The target was the cytotoxic translational repressor of a toxin-antitoxin stability system from Cyanobacteriota.

Target sequence: MATRYHLKVHPKVTSEDVHILPEDLKTDFEEIFKPVLQEDPHKCDFLPWHNLTGGLQNYRALEIEWEGDPNAYRLVYRICEKPAPKRVEILSFAEHDPAYEKAKERLRRRRNK

Starting nanobody, numbered sequentially along the chain: QVQLVESGGGLVQAGGSLKVSCAASGRPISLFEVAWFRQAPGKEREFVSGIRRNDKTEYADSVKGRFTISRDNTKNTVSLQMDSLKPEDTAVYYCAAYLGRLRGLDIESRYSYWGQGTQVTVSS

Predicted starting complex, target first:
Amino acid sequence: MATRYHLKVHPKVTSEDVHILPEDLKTDFEEIFKPVLQEDPHKCDFLPWHNLTGGLQNYRALEIEWEGDPNAYRLVYRICEKPAPKRVEILSFAEHDPAYEKAKERLRRRRNK
Amino acid sequence: QVQLVESGGGLVQAGGSLKVSCAASGRPISLFEVAWFRQAPGKEREFVSGIRRNDKTEYADSVKGRFTISRDNTKNTVSLQMDSLKPEDTAVYYCAAYLGRLRGLDIESRYSYWGQGTQVTVSS
Repeated sequence: MATRYHLKVHPKVTSEDVHILPEDLKTDFEEIFKPVLQEDPHKCDFLPWHNLTGGLQNYRALEIEWEGDPNAYRLVYRICEKPAPKRVEILSFAEHDPAYEKAKERLRRRRNK
Repeated sequence: QVQLVESGGGLVQAGGSLKVSCAASGRPISLFEVAWFRQAPGKEREFVSGIRRNDKTEYADSVKGRFTISRDNTKNTVSLQMDSLKPEDTAVYYCAAYLGRLRGLDIESRYSYWGQGTQVTVSS
């Protein structure tokens, strides 16, 4: 029996990222992306995603289309199977380049603390 | 996850009407972009109609003006009203759904969830 993943959303996703999203993507974050990642972050209900490299090694990005552009937005996350409880850590949700820039900065700050 | 079950297929005479429905369970249908595809014997499966989460609709040229797609969030269904049916509309009709937003509704490889299909037969 598969259990849901816990969800760990970086505070700046909530305090910064979500506020500048289009309203429909704010809704999708709560109603689609969070639940999908909690239920099965590996399959993501077949939403498109890819592995990241370099400074974001071991992270993934959901590929989020907006207004016909499949590269418009990214949600950056990591799947943590251990230690318990298993969880998905969401690091950023923003337009393509800002999403990666914010994620790298937030990860760097966490590692330096 | 969502499960899709089509219903309402049957035998109808040319010029007649039929309504097929796609019932969703497991998640609200309002979260999905939904399309109908159909496959006649010996032919490739083709796009018929789709409805976006924002209620915008698309139709294949061959069915425009004759078919109407609609969504009922209360019943958790998407329906296809088929009027002025022709023998060439004979096919198995499939409901397909994608959780999220799609650039185009007519690309069948983008859809993650599929029903089992319902047979529509239009006699001369």

All structures and outcomes described here were computed, and none was measured in an experiment.

## Trial 1

The binder received three replacements: Arg53 to Ser in CDR2, and Leu102 to Tyr and Tyr113 to Leu in CDR3. The predicted interaction with the target was greatly weakened, and the variant could not be placed reliably. Arg53 had formed a salt bridge with target Asp28, Tyr113 had lain against and hydrogen-bonded to target Asp45, and Leu102 had only grazed target Glu65. Serine lacks the charge and leucine the hydroxyl for those bonds, but the three effects could not be separated.

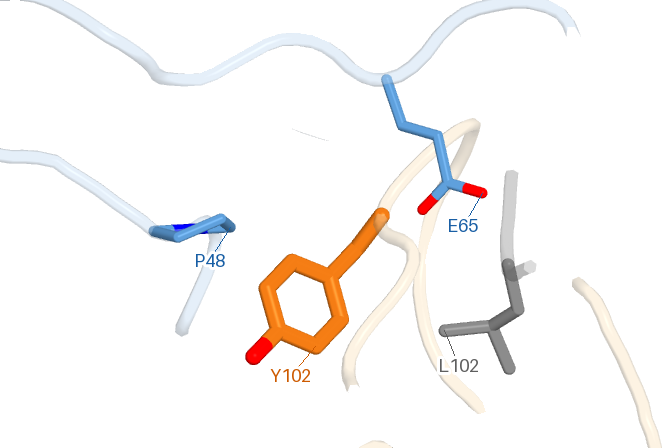
Leu102 to Tyr near target Pro48 and Glu65, overlaid on the parent's pose, with the old side chain gray, the new one orange and target residues blue. In every panel, a dashed line is a polar contact in that particular model; some don't hold up in repeat predictions, and the text doesn't count them.

## Trial 2

Ser109 to Glu was made alone in the binder's CDR3. This variant was predicted to perform better against the target than the parent sequence. Neither serine nor glutamate kept a steady contact with the target, so the contacts did not explain the gain. Glu109 was carried forward.

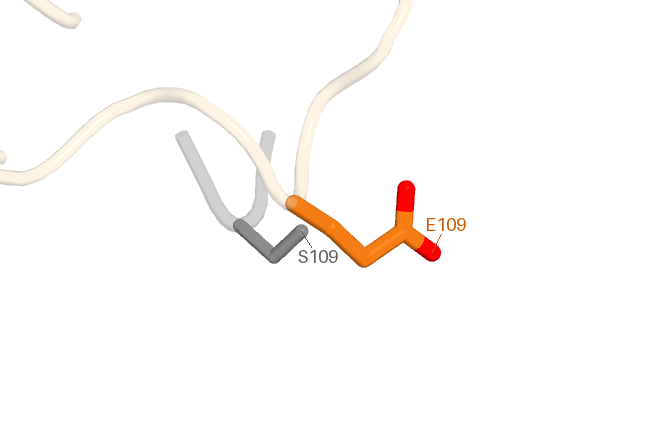
Ser109 to Glu, with no target residue near enough to draw.

## Trial 3

The single replacement was Arg53 to Met in CDR2. Its computed effect on binding was strongly unfavorable, leaving no dependable pose. Methionine is long and flexible but uncharged, so it could not reproduce arginine's salt bridge with Asp28 on a target helix. This particular parent sequence appeared to rely on that pairing, and it was retained.

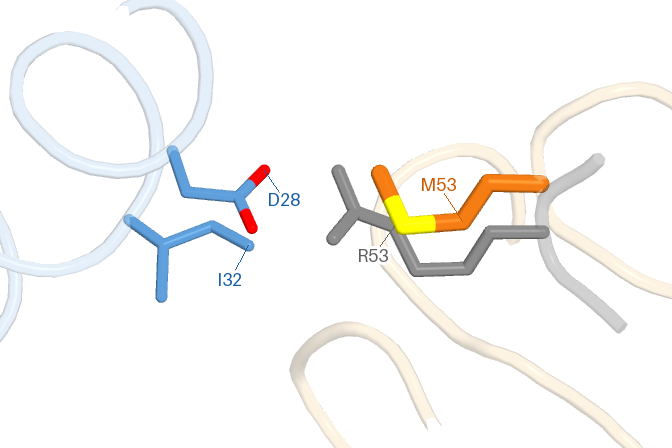
Arg53 to Met beside target Asp28 and Ile32.

## Trial 4

Leu31 to Ser in CDR1 was combined with Gly100 to Ala in CDR3. With these replacements, the target was expected to be held much more weakly, and no convincing complex emerged. Binder Leu31 had lightly touched target Glu31 and Ile32, while Gly100 had brushed Ile32. Serine may have removed useful nonpolar cover, or alanine may have crowded the site or restricted the loop. Both were dropped.

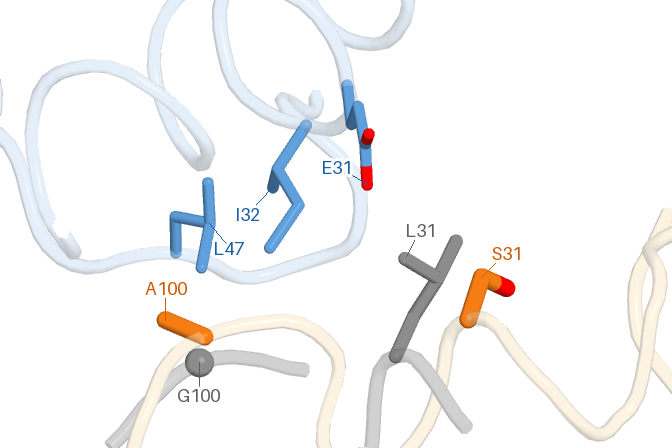
Leu31 to Ser and Gly100 to Ala, with target Glu31, Ile32 and Leu47.

## Trial 5

Three replacements fell in CDR3: Leu99 to Ala, Gly100 to Val and Ser112 to Thr. The modelled interaction was severely weakened, and the binder's position became uncertain. Leu99 had rested against target Ile32 and Asp45, Gly100 just within reach of Ile32, and Ser112 against target Phe46. Alanine removed most of a hydrophobic side chain, while valine and threonine added branching near the backbone. Either lost packing or crowding could have been responsible.

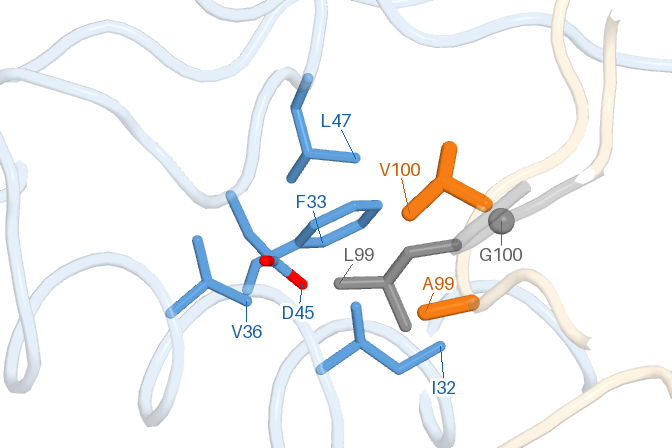
Leu99 to Ala and Gly100 to Val among target Ile32, Phe33, Val36, Asp45 and Leu47.

## Trial 6

Asp55 to Gly was tried in the binder's CDR2. In the prediction, it performed worse than the parent sequence. Neither residue had a lasting target contact, and binder Arg27 actually gained packing against target Asp45. The contacts did not account for the decline, although glycine may have loosened the loop. Asp55 stayed.

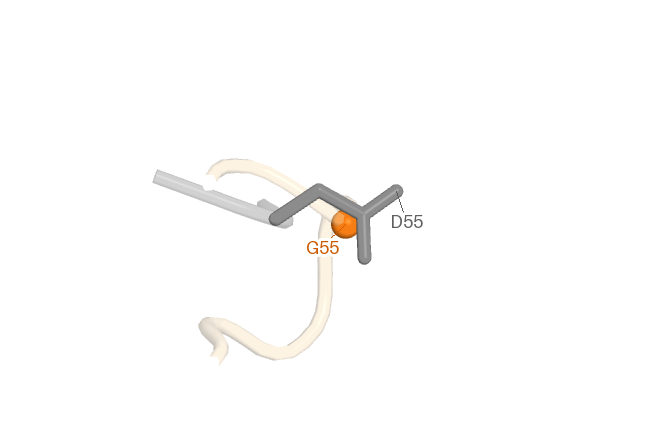
Asp55 to Gly, with no target residue in drawing range.

## Trial 7

Each binding loop received an aromatic residue: Leu31 to Phe, Arg53 to Tyr and Arg110 to Tyr. The set was predicted to be highly unfavorable, with no trustworthy placement on the target. The two arginines had formed salt bridges with target Asp28 and Glu65 respectively, which neutral tyrosines could not replace. Phenylalanine also added bulk where leucine had skimmed target Glu31 and Ile32. No one replacement could be singled out.

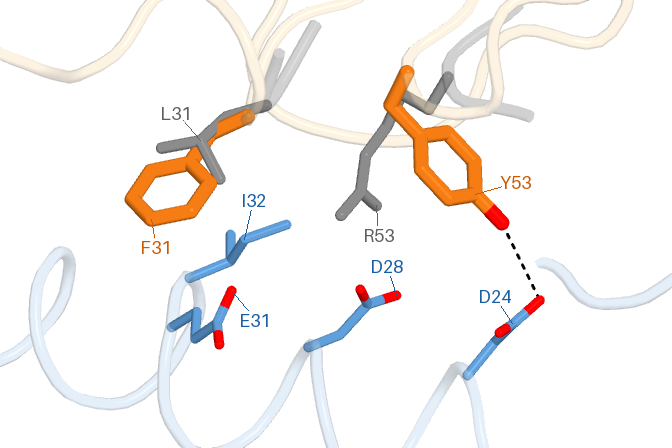
Arg53 to Tyr and Leu31 to Phe, with target Asp24, Asp28, Glu31 and Ile32.

## Trial 8

Arg103 to Tyr was made alone in CDR3. The target was expected to be held about as tightly as before. Arginine had lain against target Gly68 and hydrogen-bonded through its own backbone to Glu65. Tyrosine covered Glu67 and Gly68 on that target loop but lacked the hydrogen bond, and the backbone bond from binder Gln1 to target Asp45 also disappeared. The even outcome suggested that position 103 did not need a positive charge. The parent sequence was unchanged.

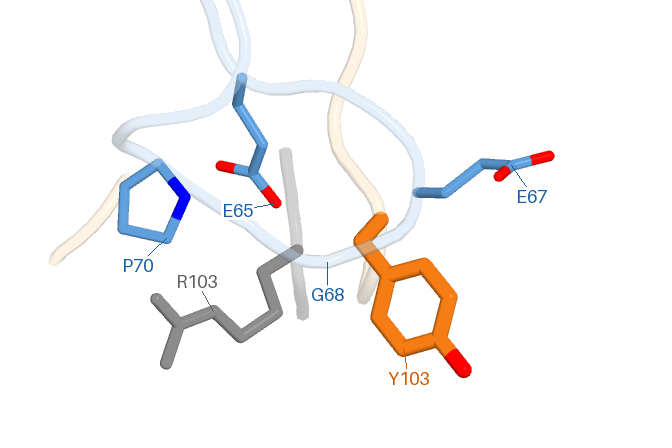
Arg103 to Tyr alongside target Glu65, Glu67, Gly68 and Pro70.

## Trial 9

One arginine was exchanged in each binder loop: Arg27 to Asn, Arg53 to Glu and Arg101 to Lys. The computed interaction was greatly weakened, and the pose could no longer be trusted. On the target, Arg27 had formed salt bridges with Glu39 and Asp45, Arg53 with Asp28, and Arg101 with Asp24 and Asp28. The replacements removed one positive charge, reversed another and exchanged a broad guanidinium group for a compact amine. Together they probably spoiled the match to this acidic surface.

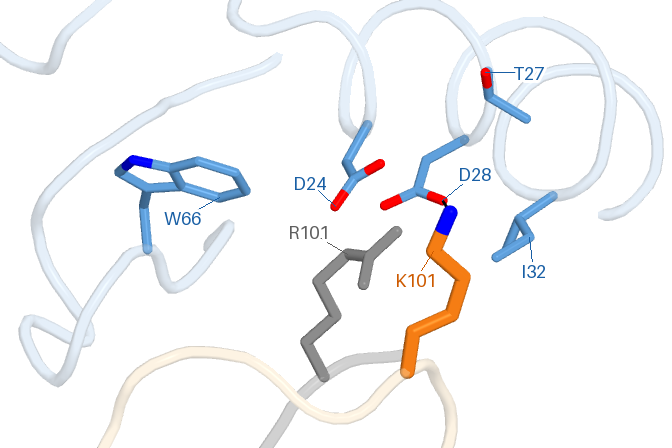
Arg101 to Lys near target Asp24, Thr27, Asp28, Ile32 and Trp66.

## Trial 10

Arg53 to Met in CDR2 was combined with Arg103 to Tyr and Asp106 to Glu in CDR3. The variant was predicted to outperform the parent sequence, and all three were carried forward. Met53 gave up the salt bridge and only lightly touched target Asp28 and Ile32, while binder Leu31 settled against Ile32. Tyr103 kept the backbone hydrogen bond to target Glu65 and the packing against Gly68. Position 106 had no steady contact before or after.

On this same parent sequence, Met53 alone had been very damaging and Tyr103 alone neutral. The gain therefore seemed to depend on the combination, although Glu106 was never tested alone. The Arg53 salt bridge was evidently dispensable in this setting.

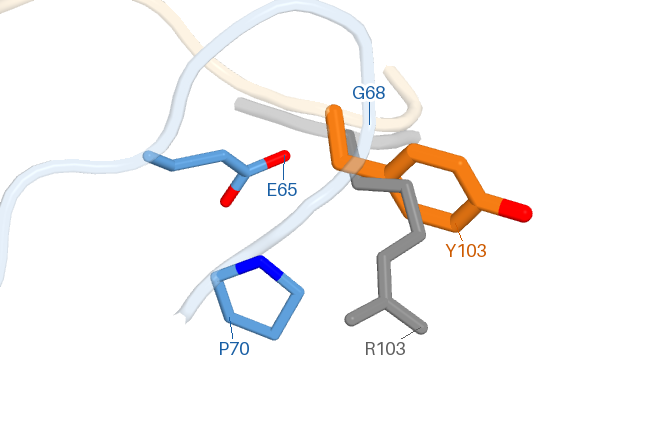
Arg103 to Tyr next to target Glu65, Gly68 and Pro70.

## Trial 11

The replacements, all in CDR3, were Tyr103 to Phe, Arg110 to Asn and Ser112 to Asn. Their predicted effect on binding was unfavorable. Phe103 preserved tyrosine's contacts with target Glu65 and Gly68, and Asn112 still lay against target Phe46. The shorter, neutral Asn110 lost the salt bridge to Glu65, and the hydrogen bonds from binder Gln1 and Tyr113 to target Asp45 also vanished. These polar losses were a plausible cause, though no replacement was isolated and none was kept.

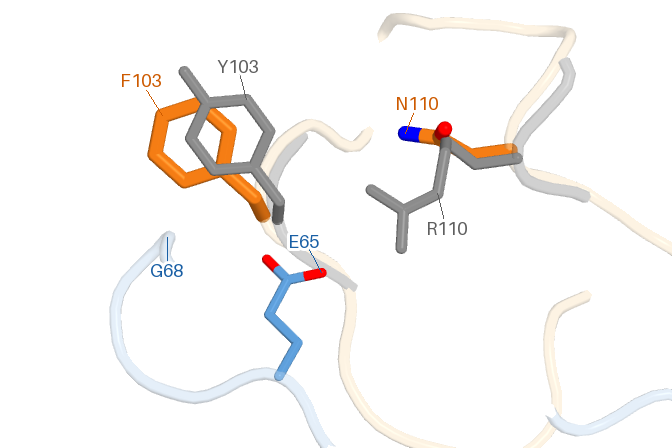
Tyr103 to Phe and Arg110 to Asn, with target Glu65 and Gly68.

## Trial 12

Phe32 to Leu and Glu33 to Ala in the binder's CDR1 accompanied Ser112 to Gly in CDR3. With this set, the target was expected to be held more tightly, and the variant became the parent sequence. Neither CDR1 position contacted the target steadily before or after, and Gly112 touched target Phe46 less than serine had. However, binder Tyr98 gained packing against target Leu47, as did Tyr113 against Asp45. The smaller side chains may have let CDR3 settle closer, but the credit belonged to the set as a whole.

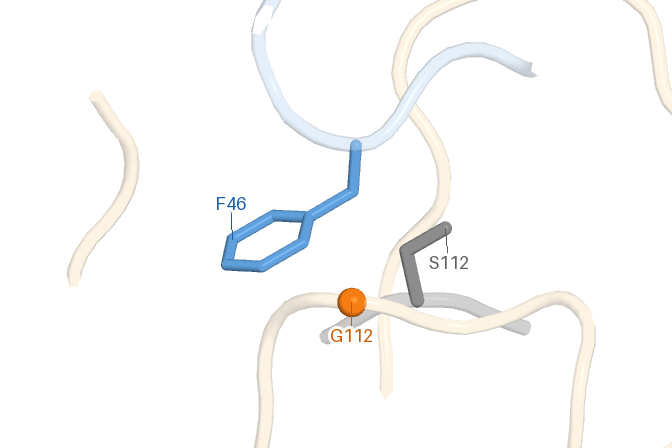
Ser112 to Gly beside target Phe46.

## Trial 13

Arg27 to Tyr and Leu31 to Val in CDR1 were tried with Gly112 to Val in CDR3. The predicted interaction was sharply weakened, and no reliable binding arrangement remained. Tyrosine could not supply Arg27's salt bridges with target Glu39 and Asp45. Valine shortened binder residue 31, which had rested against target Glu31 and Ile32, and added bulk where Gly112 had grazed target Phe46. Any of these could have contributed.

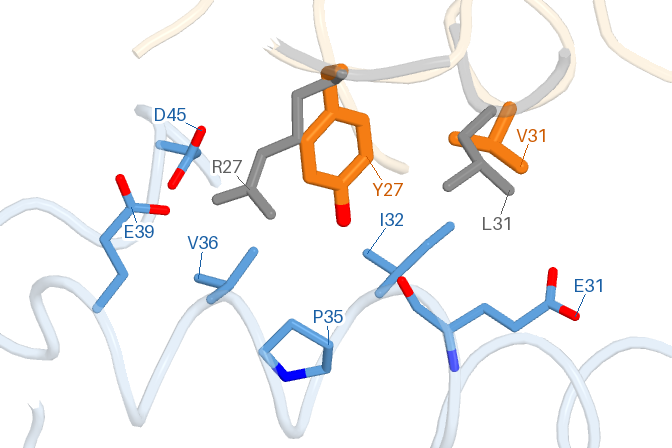
Leu31 to Val and Arg27 to Tyr, overlaid on the parent's pose, with target Glu31, Ile32, Pro35, Val36, Glu39 and Asp45.

## Trial 14

Arg52 to Gln was made alone in the binder's CDR2. Its modelled performance was worse than that of the parent sequence. Neither residue engaged the target steadily, but the CDR3 contacts shifted. Leu102 gained packing against target Pro48 and Glu65, while Tyr98 lost its contact with target Leu47 and Arg110 its salt bridge with Glu65. Arg52 may have helped indirectly, by supporting CDR3 or adding positive charge, and it stayed.

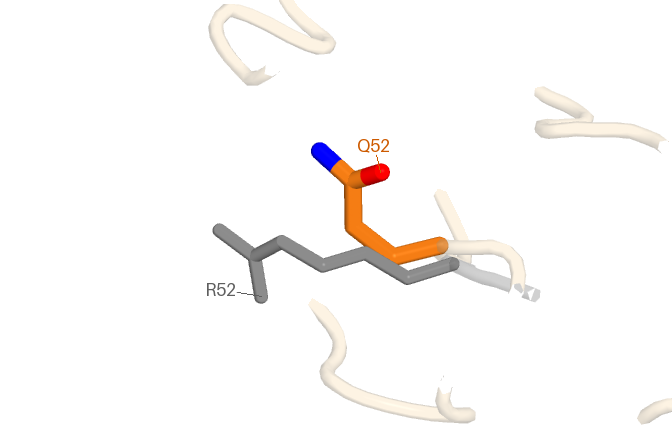
Arg52 to Gln, with no target residue close enough to show.

## Trial 15

Met53 to Phe in CDR2 was paired with Tyr113 to Ala in CDR3. The pair was computed to be very unfavorable, leaving the complex poorly defined. Met53 had been resting against target Ile32, where a rigid ring may have fitted less well. Tyr113 had covered target Asp45 and Phe46 and hydrogen-bonded to Asp45, which alanine was too small and nonpolar to reproduce. The two effects were not separated.

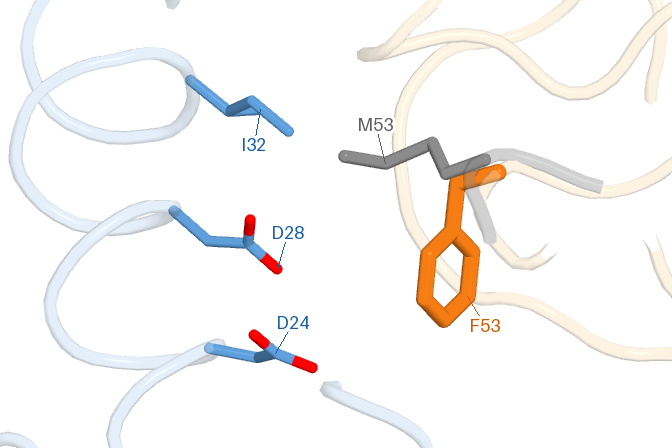
Met53 to Phe near target Asp24, Asp28 and Ile32.

## Trial 16

Glu58 to Asn in CDR2 was paired with Gly104 to Asn in CDR3. The target was predicted to be held more tightly, and both replacements were kept. Position 58 had no steady target contact in either form, and Asn104 made only a faint new contact with target Glu65. The contacts explained little, although removing a negative charge may have suited the acidic site.

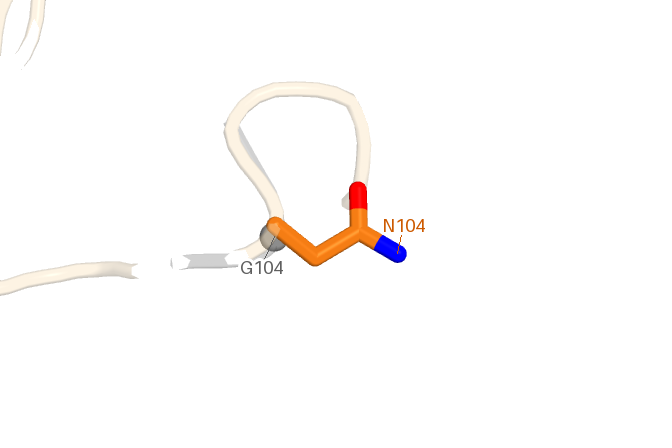
Gly104 to Asn, with no target residue near enough to draw.

## Final design

The trial 16 variant was the best overall, with a confidently modelled interface and far better predicted binding than the starting nanobody. It carried Phe32 to Leu, Glu33 to Ala, Arg53 to Met, Glu58 to Asn, Arg103 to Tyr, Gly104 to Asn, Asp106 to Glu, Ser109 to Glu and Ser112 to Gly.

Final sequence: QVQLVESGGGLVQAGGSLKVSCAASGRPISLLAVAWFRQAPGKEREFVSGIRMNDKTNYADSVKGRFTISRDNTKNTVSLQMDSLKPEDTAVYYCAAYLGRLYNLEIEERYGYWGQGTQVTVSS

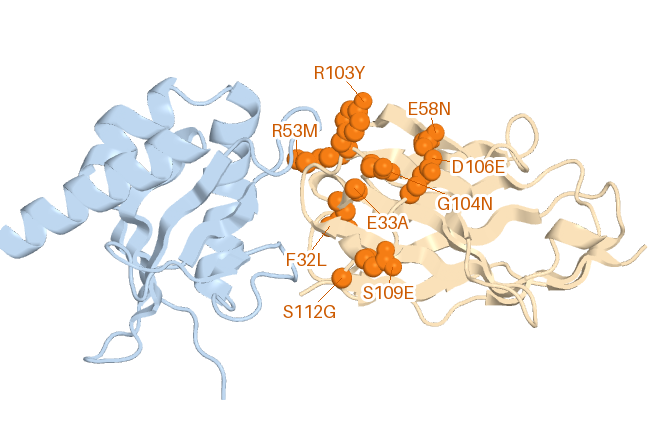
The final complex, with the target pale blue, the binder pale orange and side chains that differ from the start as orange spheres.

## What the predictions favored

The predictions favored arginines facing the target's acidic residues: binder Arg27 with Glu39 and Asp45, Arg101 with Asp24 and Asp28, and Arg110 with Glu65. They also favored nonpolar cover for target Ile32, supplied by binder Leu31, Met53 and Leu99. Methionine at 53 was tolerated only when Tyr103 and Glu106 were also present.

On the target's Asp45 to Leu47 loop, the preferred binder residues were tyrosines. Tyr113 offered a hydroxyl to Asp45 and a ring to Asp45 and Phe46, while Tyr98 lay against Leu47. The backbone of binder Gln1 added a hydrogen bond to Asp45. Binder position 103 accepted arginine or tyrosine against target Gly68, with its backbone bonded to Glu65 in the final design.

The predictions argued against replacing the three bridging arginines, shortening Leu31, Leu99 or Tyr113, and enlarging the small residues at 100 and 112. Those warnings all came from combined replacements, so each was provisional. Arg52 to Gln and Asp55 to Gly were each disfavored alone, which argued for keeping both original residues even though neither held a steady contact with the target.